Binder variants for a Catenibacterium acetyltransferase

A phenylalanine just past two consecutive prolines marks this site on the target, an acetyltransferase from Catenibacterium. It lies in a loop, with charged residues and a short strand nearby. All structures and binding outcomes here are computed predictions, not experimental measurements.

Target sequence: MNDTKSDMISGELYQPFSKELYNDRLYCKSLCHELNNLSPLKRDDINLILDKLLNEWNEAFIEQPFHCTYGYNISLGKNFYSKDNLFIDDSGIVSISDNVTIGYNVTILTSVTPTSSQDRAKGLESTLPVRIYEGVCIGSNTVIYPGVKINRESIIELGSVVKDDIPPFVIAGGNPCRVISAIDDKDLMRK

Starting minibinder, 83 residues: MRRRTRGERREDERLAEELFPKIRELAEWAYAFFQPGAPEDERALDDFKRRLENAPDKSLEAFDRFYEELIRIFQRLEDRAAQ

Structure prediction before any mutation:
Amino acid sequence: MNDTKSDMISGELYQPFSKELYNDRLYCKSLCHELNNLSPLKRDDINLILDKLLNEWNEAFIEQPFHCTYGYNISLGKNFYSKDNLFIDDSGIVSISDNVTIGYNVTILTSVTPTSSQDRAKGLESTLPVRIYEGVCIGSNTVIYPGVKINRESIIELGSVVKDDIPPFVIAGGNPCRVISAIDDKDLMRK
Amino acid sequence: MRRRTRGERREDERLAEELFPKIRELAEWAYAFFQPGAPEDERALDDFKRRLENAPDKSLEAFDRFYEELIRIFQRLEDRAAQ
């Protein structure tokens, strides 16, 4: 018999309103509330909250406000930077690698709505993980769908709806998000 | 047109050597992700990879041509997948 958290992160059908998960979301909301009411100048206090909130992070700079569903399913690589109003639904696992930059008002989703009306009436859900690889840049007002992988060094244009995987080394955009063009040679070269 | 120095040519070659693996990676990703069912699409990717690996010219100009070609192939595959 699998526990509820195991079902949630494995993508099995699960009950989000179990007592344990409900309390976890309330705790996460309280941490986000505390975080978002701190002065941005109080970086040490903000970082202490991030230690309680996230599964893993390293030298991240997250502009306020920030919100997430659980916190403990989010892992951030080194030098993560995000602008205001990032929302991460980490009901499924969200893994972000090194040197990722995120613009304003970006939404990352992992919850999948069941197609069965009976399952929806019971409040059941499932999840698909999101993976964002190193060096990715995500433009403002982008929505990232459950199960998406955005491969390394690609650039997502502002206003995009990313419904499927994005290849490495491209500029992509639109709804649905698709490859638009190459990245300039100078921007692909290492220093 | 100015004649390029030995140092400038060596730098171009070094940069191209850094860049060619990236378009090879993108091409392999395209093949794995799309798993093209149409023989024409599969042949297009196979032909592209063969020409890239056997390219006699590793200049930045050659890189640009290969990169732009691969992007166009990718866009066609995306269009077919959306149908």

The binder's helix 1 lies along the target loop from D165 to V170, while helix 3 follows the target strand from R178 to S181 and the loop beyond. Each design is made from, and compared with, the best so far, called the baseline.

Does K22Y/L26V/W29L weaken or strengthen the predicted association with the target?

Result: It weakens it greatly in the model. On baseline helix 1, K22 forms a salt bridge with target E153, while L26 and W29 rest against target P167 and P168. The variant has no reliable pose. Lost charge and smaller side chains at the prolines could both contribute.

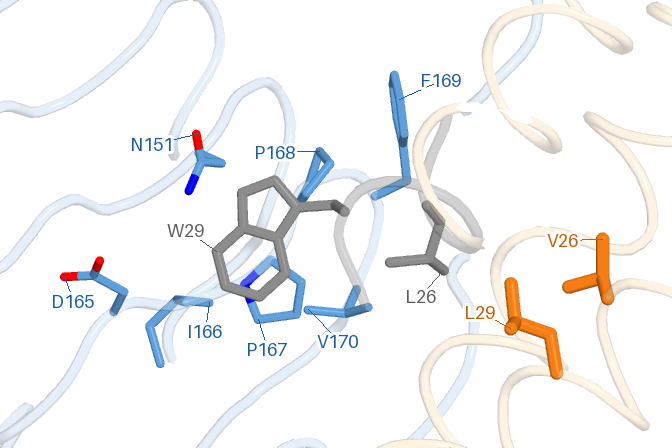
W29L and L26V overlaid on the baseline pose, with old side chains gray, new ones orange and target residues, including P167 and P168, blue. In every panel, a dashed line is a polar contact in that particular model; only those that persist from model to model count as bonds in the text.

Would I regret ordering E18Q, going by predicted binding?

Result: Probably; computed binding gets far worse. E18 on helix 1 only grazes target M189, and the variant cannot be placed with confidence. So slight a contact does not explain the loss.

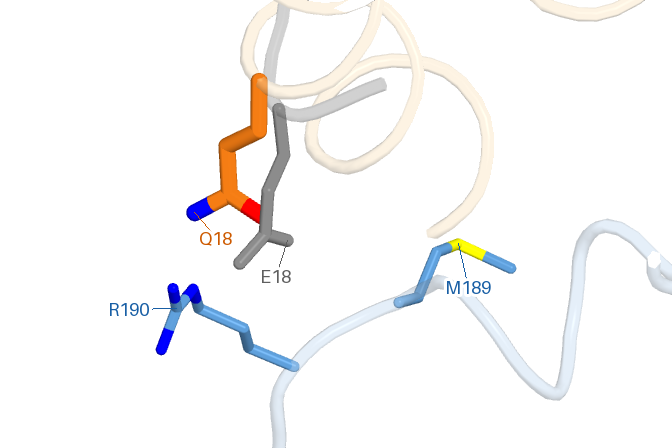
E18Q overlaid on the baseline pose, beside target M189 and R190.

True or false: L15R is predicted to bind less tightly than the baseline.

Result: False; it is predicted to bind more tightly and becomes the baseline. Leucine and arginine at this helix 1 position both lie against target M189, so the contacts leave the gain unexplained.

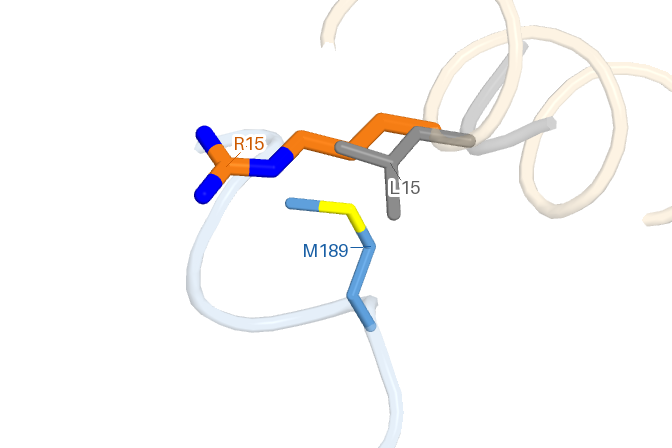
L15R beside target M189.

After F33Y/G37L, is the binder expected to bind more or less avidly?

Result: Far more avidly, the model suggests, and both changes are kept. Y33 on helix 1 leans on target D165 as F33 did, and binder loop position 37 has no lasting target contact before or after. Binder L19 loses its packing on target L188 and M189, and K22 its hydrogen bond to L188. None of this accounts for the gain, and neither change can be credited alone.

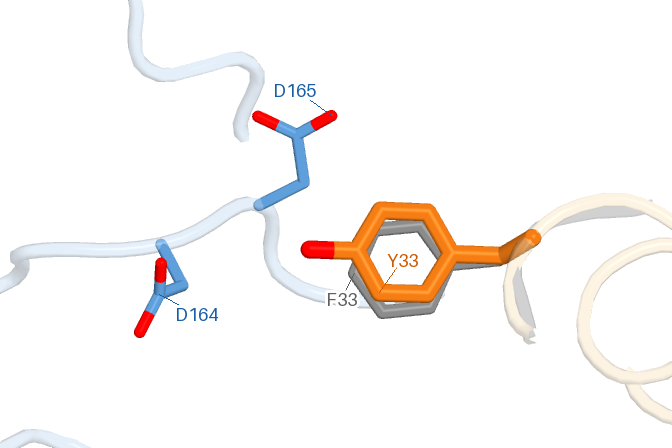
F33Y beside target D164 and D165.

Does R15Y/W29V/I71W weaken or strengthen the modelled association?

Result: It weakens the predicted association sharply, leaving no dependable pose. Binder R15 now only brushes target D185 and K186, but W29 covers target N151 and D165 through P168, and I71 on helix 3 fits against target V179, S181 and A182. Valine may be too small for the former patch, or tryptophan too bulky for the latter.

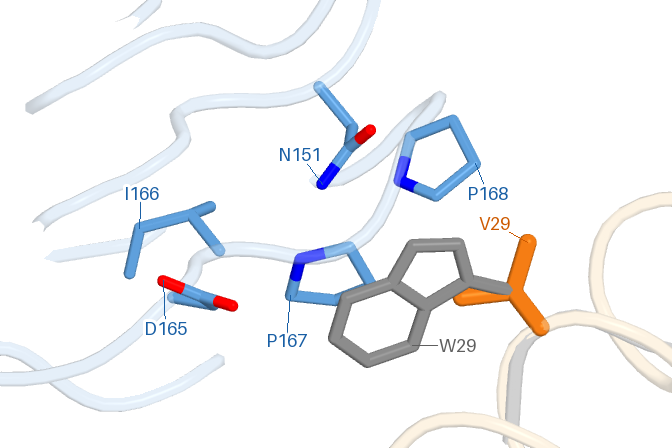
W29V overlaid on the baseline pose, with target N151 and D165 through P168.

Is E25I/Y33L/E78V an order I would regret, if the predictions hold?

Result: Probably; expected binding is much poorer, with no trustworthy pose. In the baseline, binder E25 pairs with target R152, Y33 meets target D165, and E78 on helix 3 hydrogen-bonds to the target backbone at V179. The new hydrocarbon side chains can form neither salt bridges nor hydrogen bonds, which may be the cost.

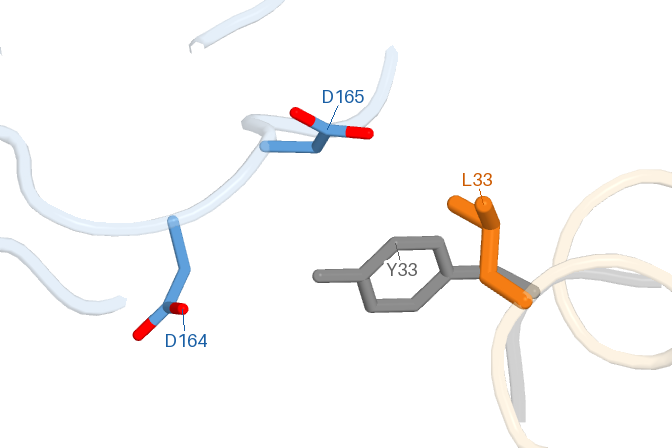
Y33L overlaid on the baseline pose, near target D164 and D165.

True or false: E25R/E78D binds less tightly than the baseline in the model.

Result: True; predicted binding is far weaker and the pose uncertain. Arginine puts a positive charge where E25 paired with the positive target R152. Aspartate keeps the charge of E78 but may be too short to reach the backbone of target V179. Either could be responsible.

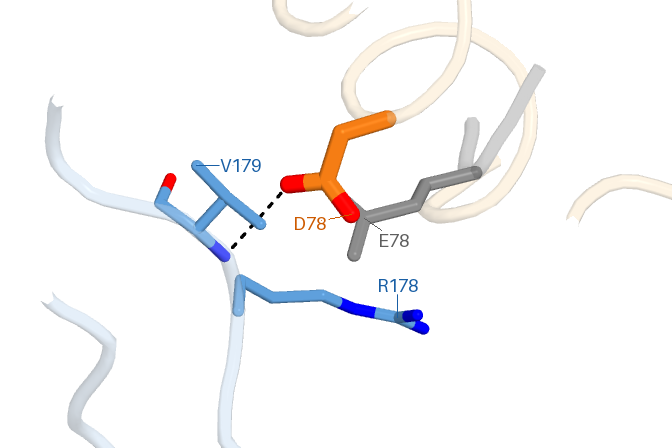
E78D with target R178 and V179.

After R15M/L26R/Y33Q, is computed binding more or less avid?

Result: Much less avid, by prediction, and no convincing pose emerges. Binder L26 sits against target P167 and V170, a nonpolar surface likely to suit a charged group poorly. The ring beside target D165 and the previously favored R15 also go, so the cause is not isolated.

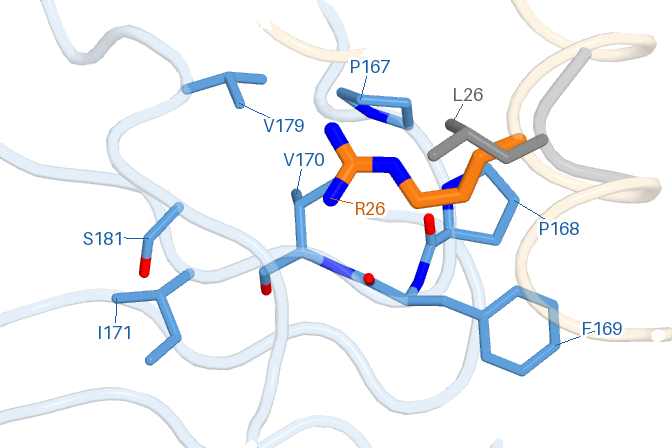
L26R overlaid on the baseline pose, among target residues including P167, F169, V170 and V179.

Does K22R weaken or strengthen the predicted association?

Result: It weakens it greatly in the model, despite preserving the charge. Binder R22 still lies against target F169, but the salt bridge that lysine made with target E153 is gone. Arginine's longer, broader side chain perhaps cannot satisfy both partners at once.

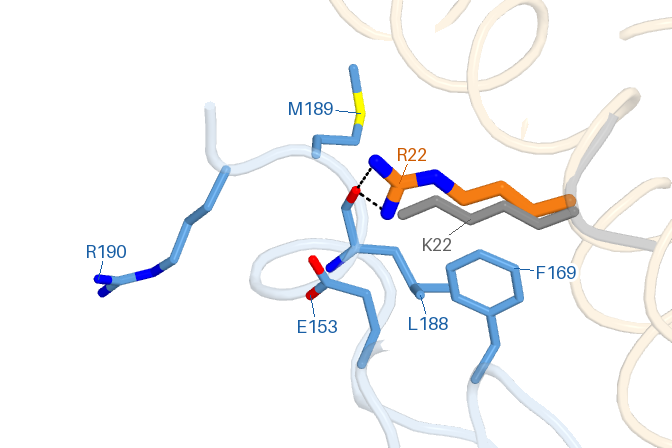
K22R with target E153, F169 and L188 through R190.

Would I regret ordering I71L/F74L, judging by computed binding?

Result: Probably; predicted binding gets worse. On helix 3, L71 keeps target S181 and A182 but loses V179, while L74 gives up the phenylalanine's contacts with target P167 and V179. Helix 1 gains some contacts, including with target L188, though W29 leaves target D165. Thinner packing around V179 is a plausible cause.

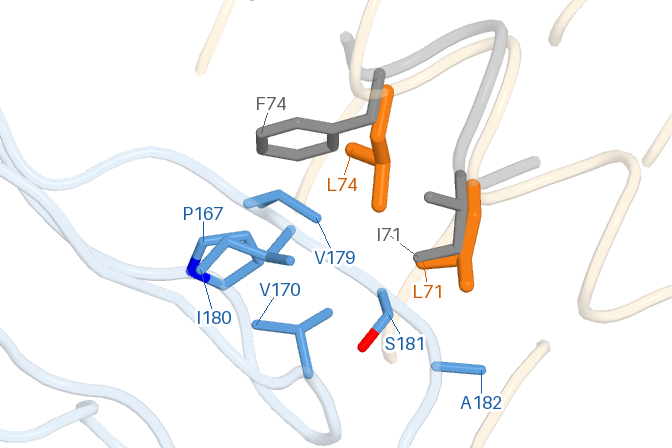
I71L and F74L with target P167, V170 and V179 through A182.

True or false: D64K is expected to bind less tightly than the baseline.

Result: False; modelled binding tightens, and the change is carried forward. D64 on helix 3 has no stable target contact in the baseline, and K64 just skims target D184. In the starting design D64 sat near target D185, so reversing the charge may better suit this acidic stretch.

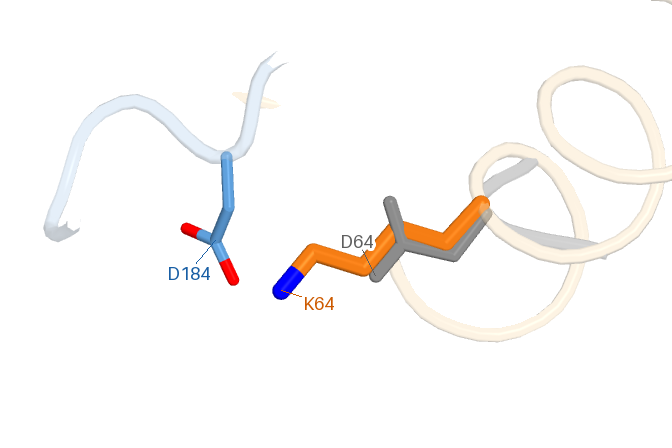
D64K beside target D184.

After Y67D, is the binder predicted to bind more or less avidly?

Result: Far less avidly, according to the model. Y67 on helix 3 hydrogen-bonds to the target backbone at F169 and I183, whereas the short D67 bonds at A182, which both side chains touch. Binder E78 gains a salt bridge to target R178, but R15 loses one to target D185, W29 leaves target N151, and Q75 loses its bond to target I180. The damage may come from this wider rearrangement.

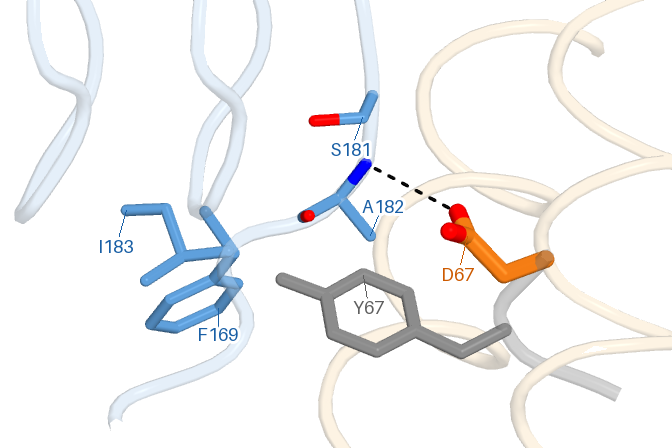
Y67D with target F169 and S181 through I183.

Does D79E weaken or strengthen the computed association?

Result: It does neither; predicted binding is about the same, and the baseline keeps D79. This helix 3 residue scarcely reaches target R178, and glutamate finds no consistent contact, so little seems to be at stake in the swap.

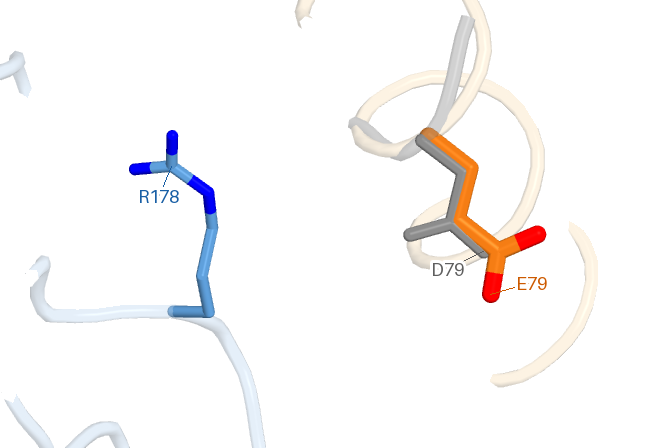
D79E near target R178.

Is W29Y/K64Q/E78Q something I would regret ordering, as far as the model can tell?

Result: Probably; expected binding declines. Binder Y29 retains the target prolines but loses N151, D165 and I166. Q64 lacks the positive charge near target D184, and Q78 keeps the bond to target V179 but leaves R178. Each loss could play a part.

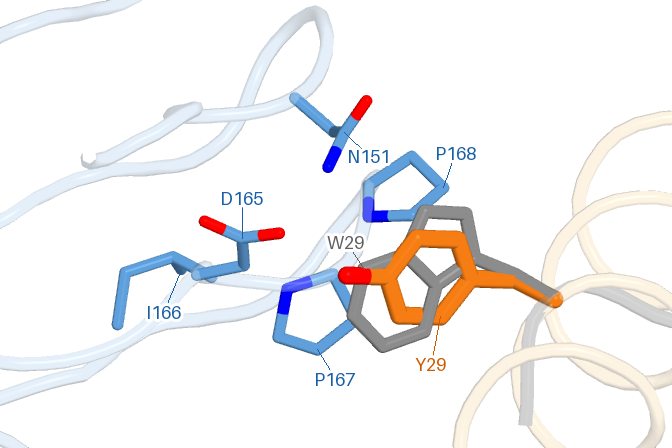
W29Y with target N151 and D165 through P168.

True or false: E25D/Y67R is modelled to bind less tightly than the baseline.

Result: True; predicted binding is much weaker. Binder D25 still pairs with target R152 but no longer rests on P168 and F169. R67 trades the tyrosine's backbone bonds for a salt bridge to target D187, while binder I71 and Q75 lose their holds on target V179 and I180, respectively. Charge pairing apparently does not make up for the losses.

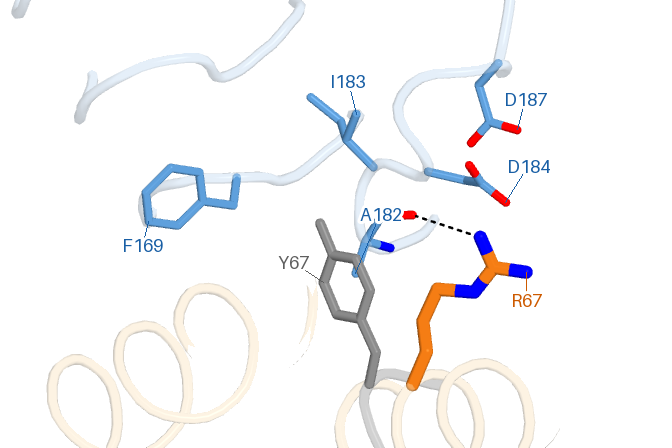
Y67R with target F169, A182, I183, D184 and D187.

After K64N/Y67V/E78W, is expected binding more or less avid?

Result: Far less avid in the prediction, and the binder shifts position. N64 drops the favored lysine's charge. V67 still touches target A182, and W78 target R178 and V179, but their hydrogen bonds to the target backbone vanish. Although binder Y33 gains a bond to target D165, E25, W29 and I71 each lose some packing, suggesting a poorer overall fit.

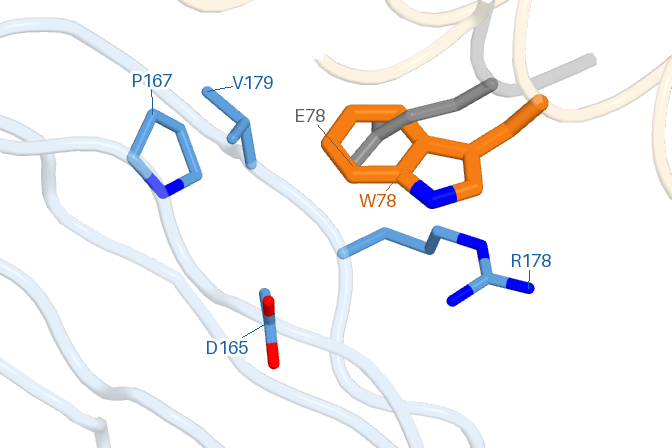
E78W with target D165, P167, R178 and V179.

Does L26M/Y67E/F74L weaken or strengthen the predicted association?

Result: It strengthens it in the model, and all three changes are kept. M26 lies against target P168 and F169, where leucine met P167 and V170. E67 touches target A182 without the tyrosine's hydrogen bonds, and L74 keeps target P167 but not V179. Binder Y33 gains a backbone bond to target D165, and Q75 now rests against V179, perhaps replacing packing lost at position 74. No single change can be credited, but neither Y67 nor F74 is indispensable.

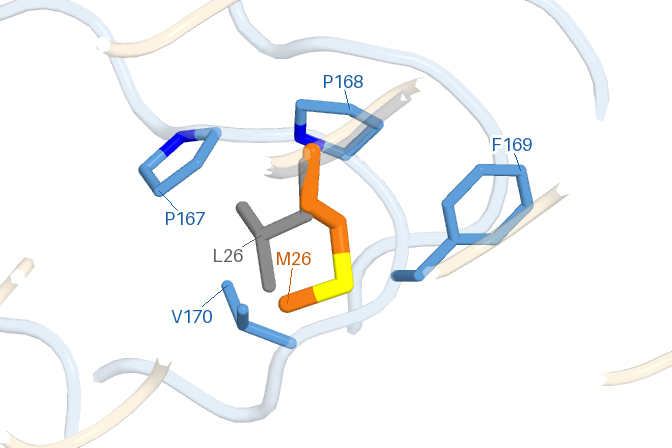
L26M with target P167 through V170.

The best design overall is L15R/L26M/F33Y/G37L/D64K/Y67E/F74L. It is predicted to bind far better than the start, with a confidently modelled interface.

Final sequence: MRRRTRGERREDERRAEELFPKIREMAEWAYAYFQPLAPEDERALDDFKRRLENAPDKSLEAFKRFEEELIRILQRLEDRAAQ

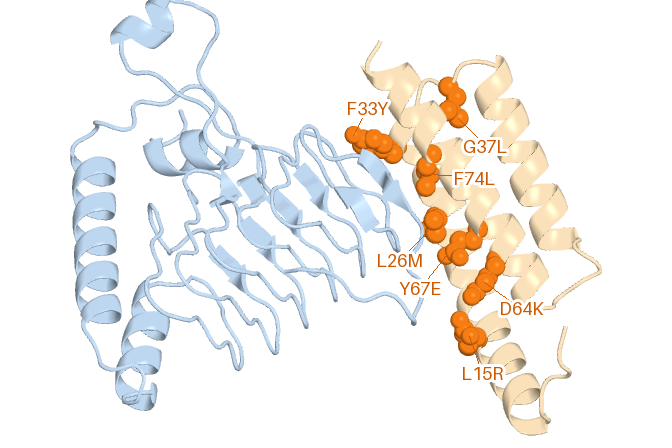
The final complex, with the target pale blue, the binder pale orange and side chains that differ from the start as orange spheres.

On helix 1, the predictions favor lysine at 22 for target E153, glutamate at 25 for target R152, and a nonpolar methionine or leucine at 26 against the proline loop. They favor a broad tryptophan at 29 across that loop and tyrosine at 33 beside target D165, the latter introduced together with L37.

On helix 3, they favor isoleucine at 71 against the target strand, a nonpolar residue at 74 on target P167, and Q75 and E78 to hydrogen-bond with the strand's backbone. Position 67 seems to depend on context: glutamate does well alongside M26 and L74, while designs with aspartate, arginine or valine fare badly. At the binder's margins, the positive R15 and K64 each improve predicted binding.

The predictions argue against K22R and E18Q, each very costly alone despite looking conservative. Less directly, through combined changes, they also disfavor shrinking W29, placing arginine at 25 or 26, and replacing I71 or E78.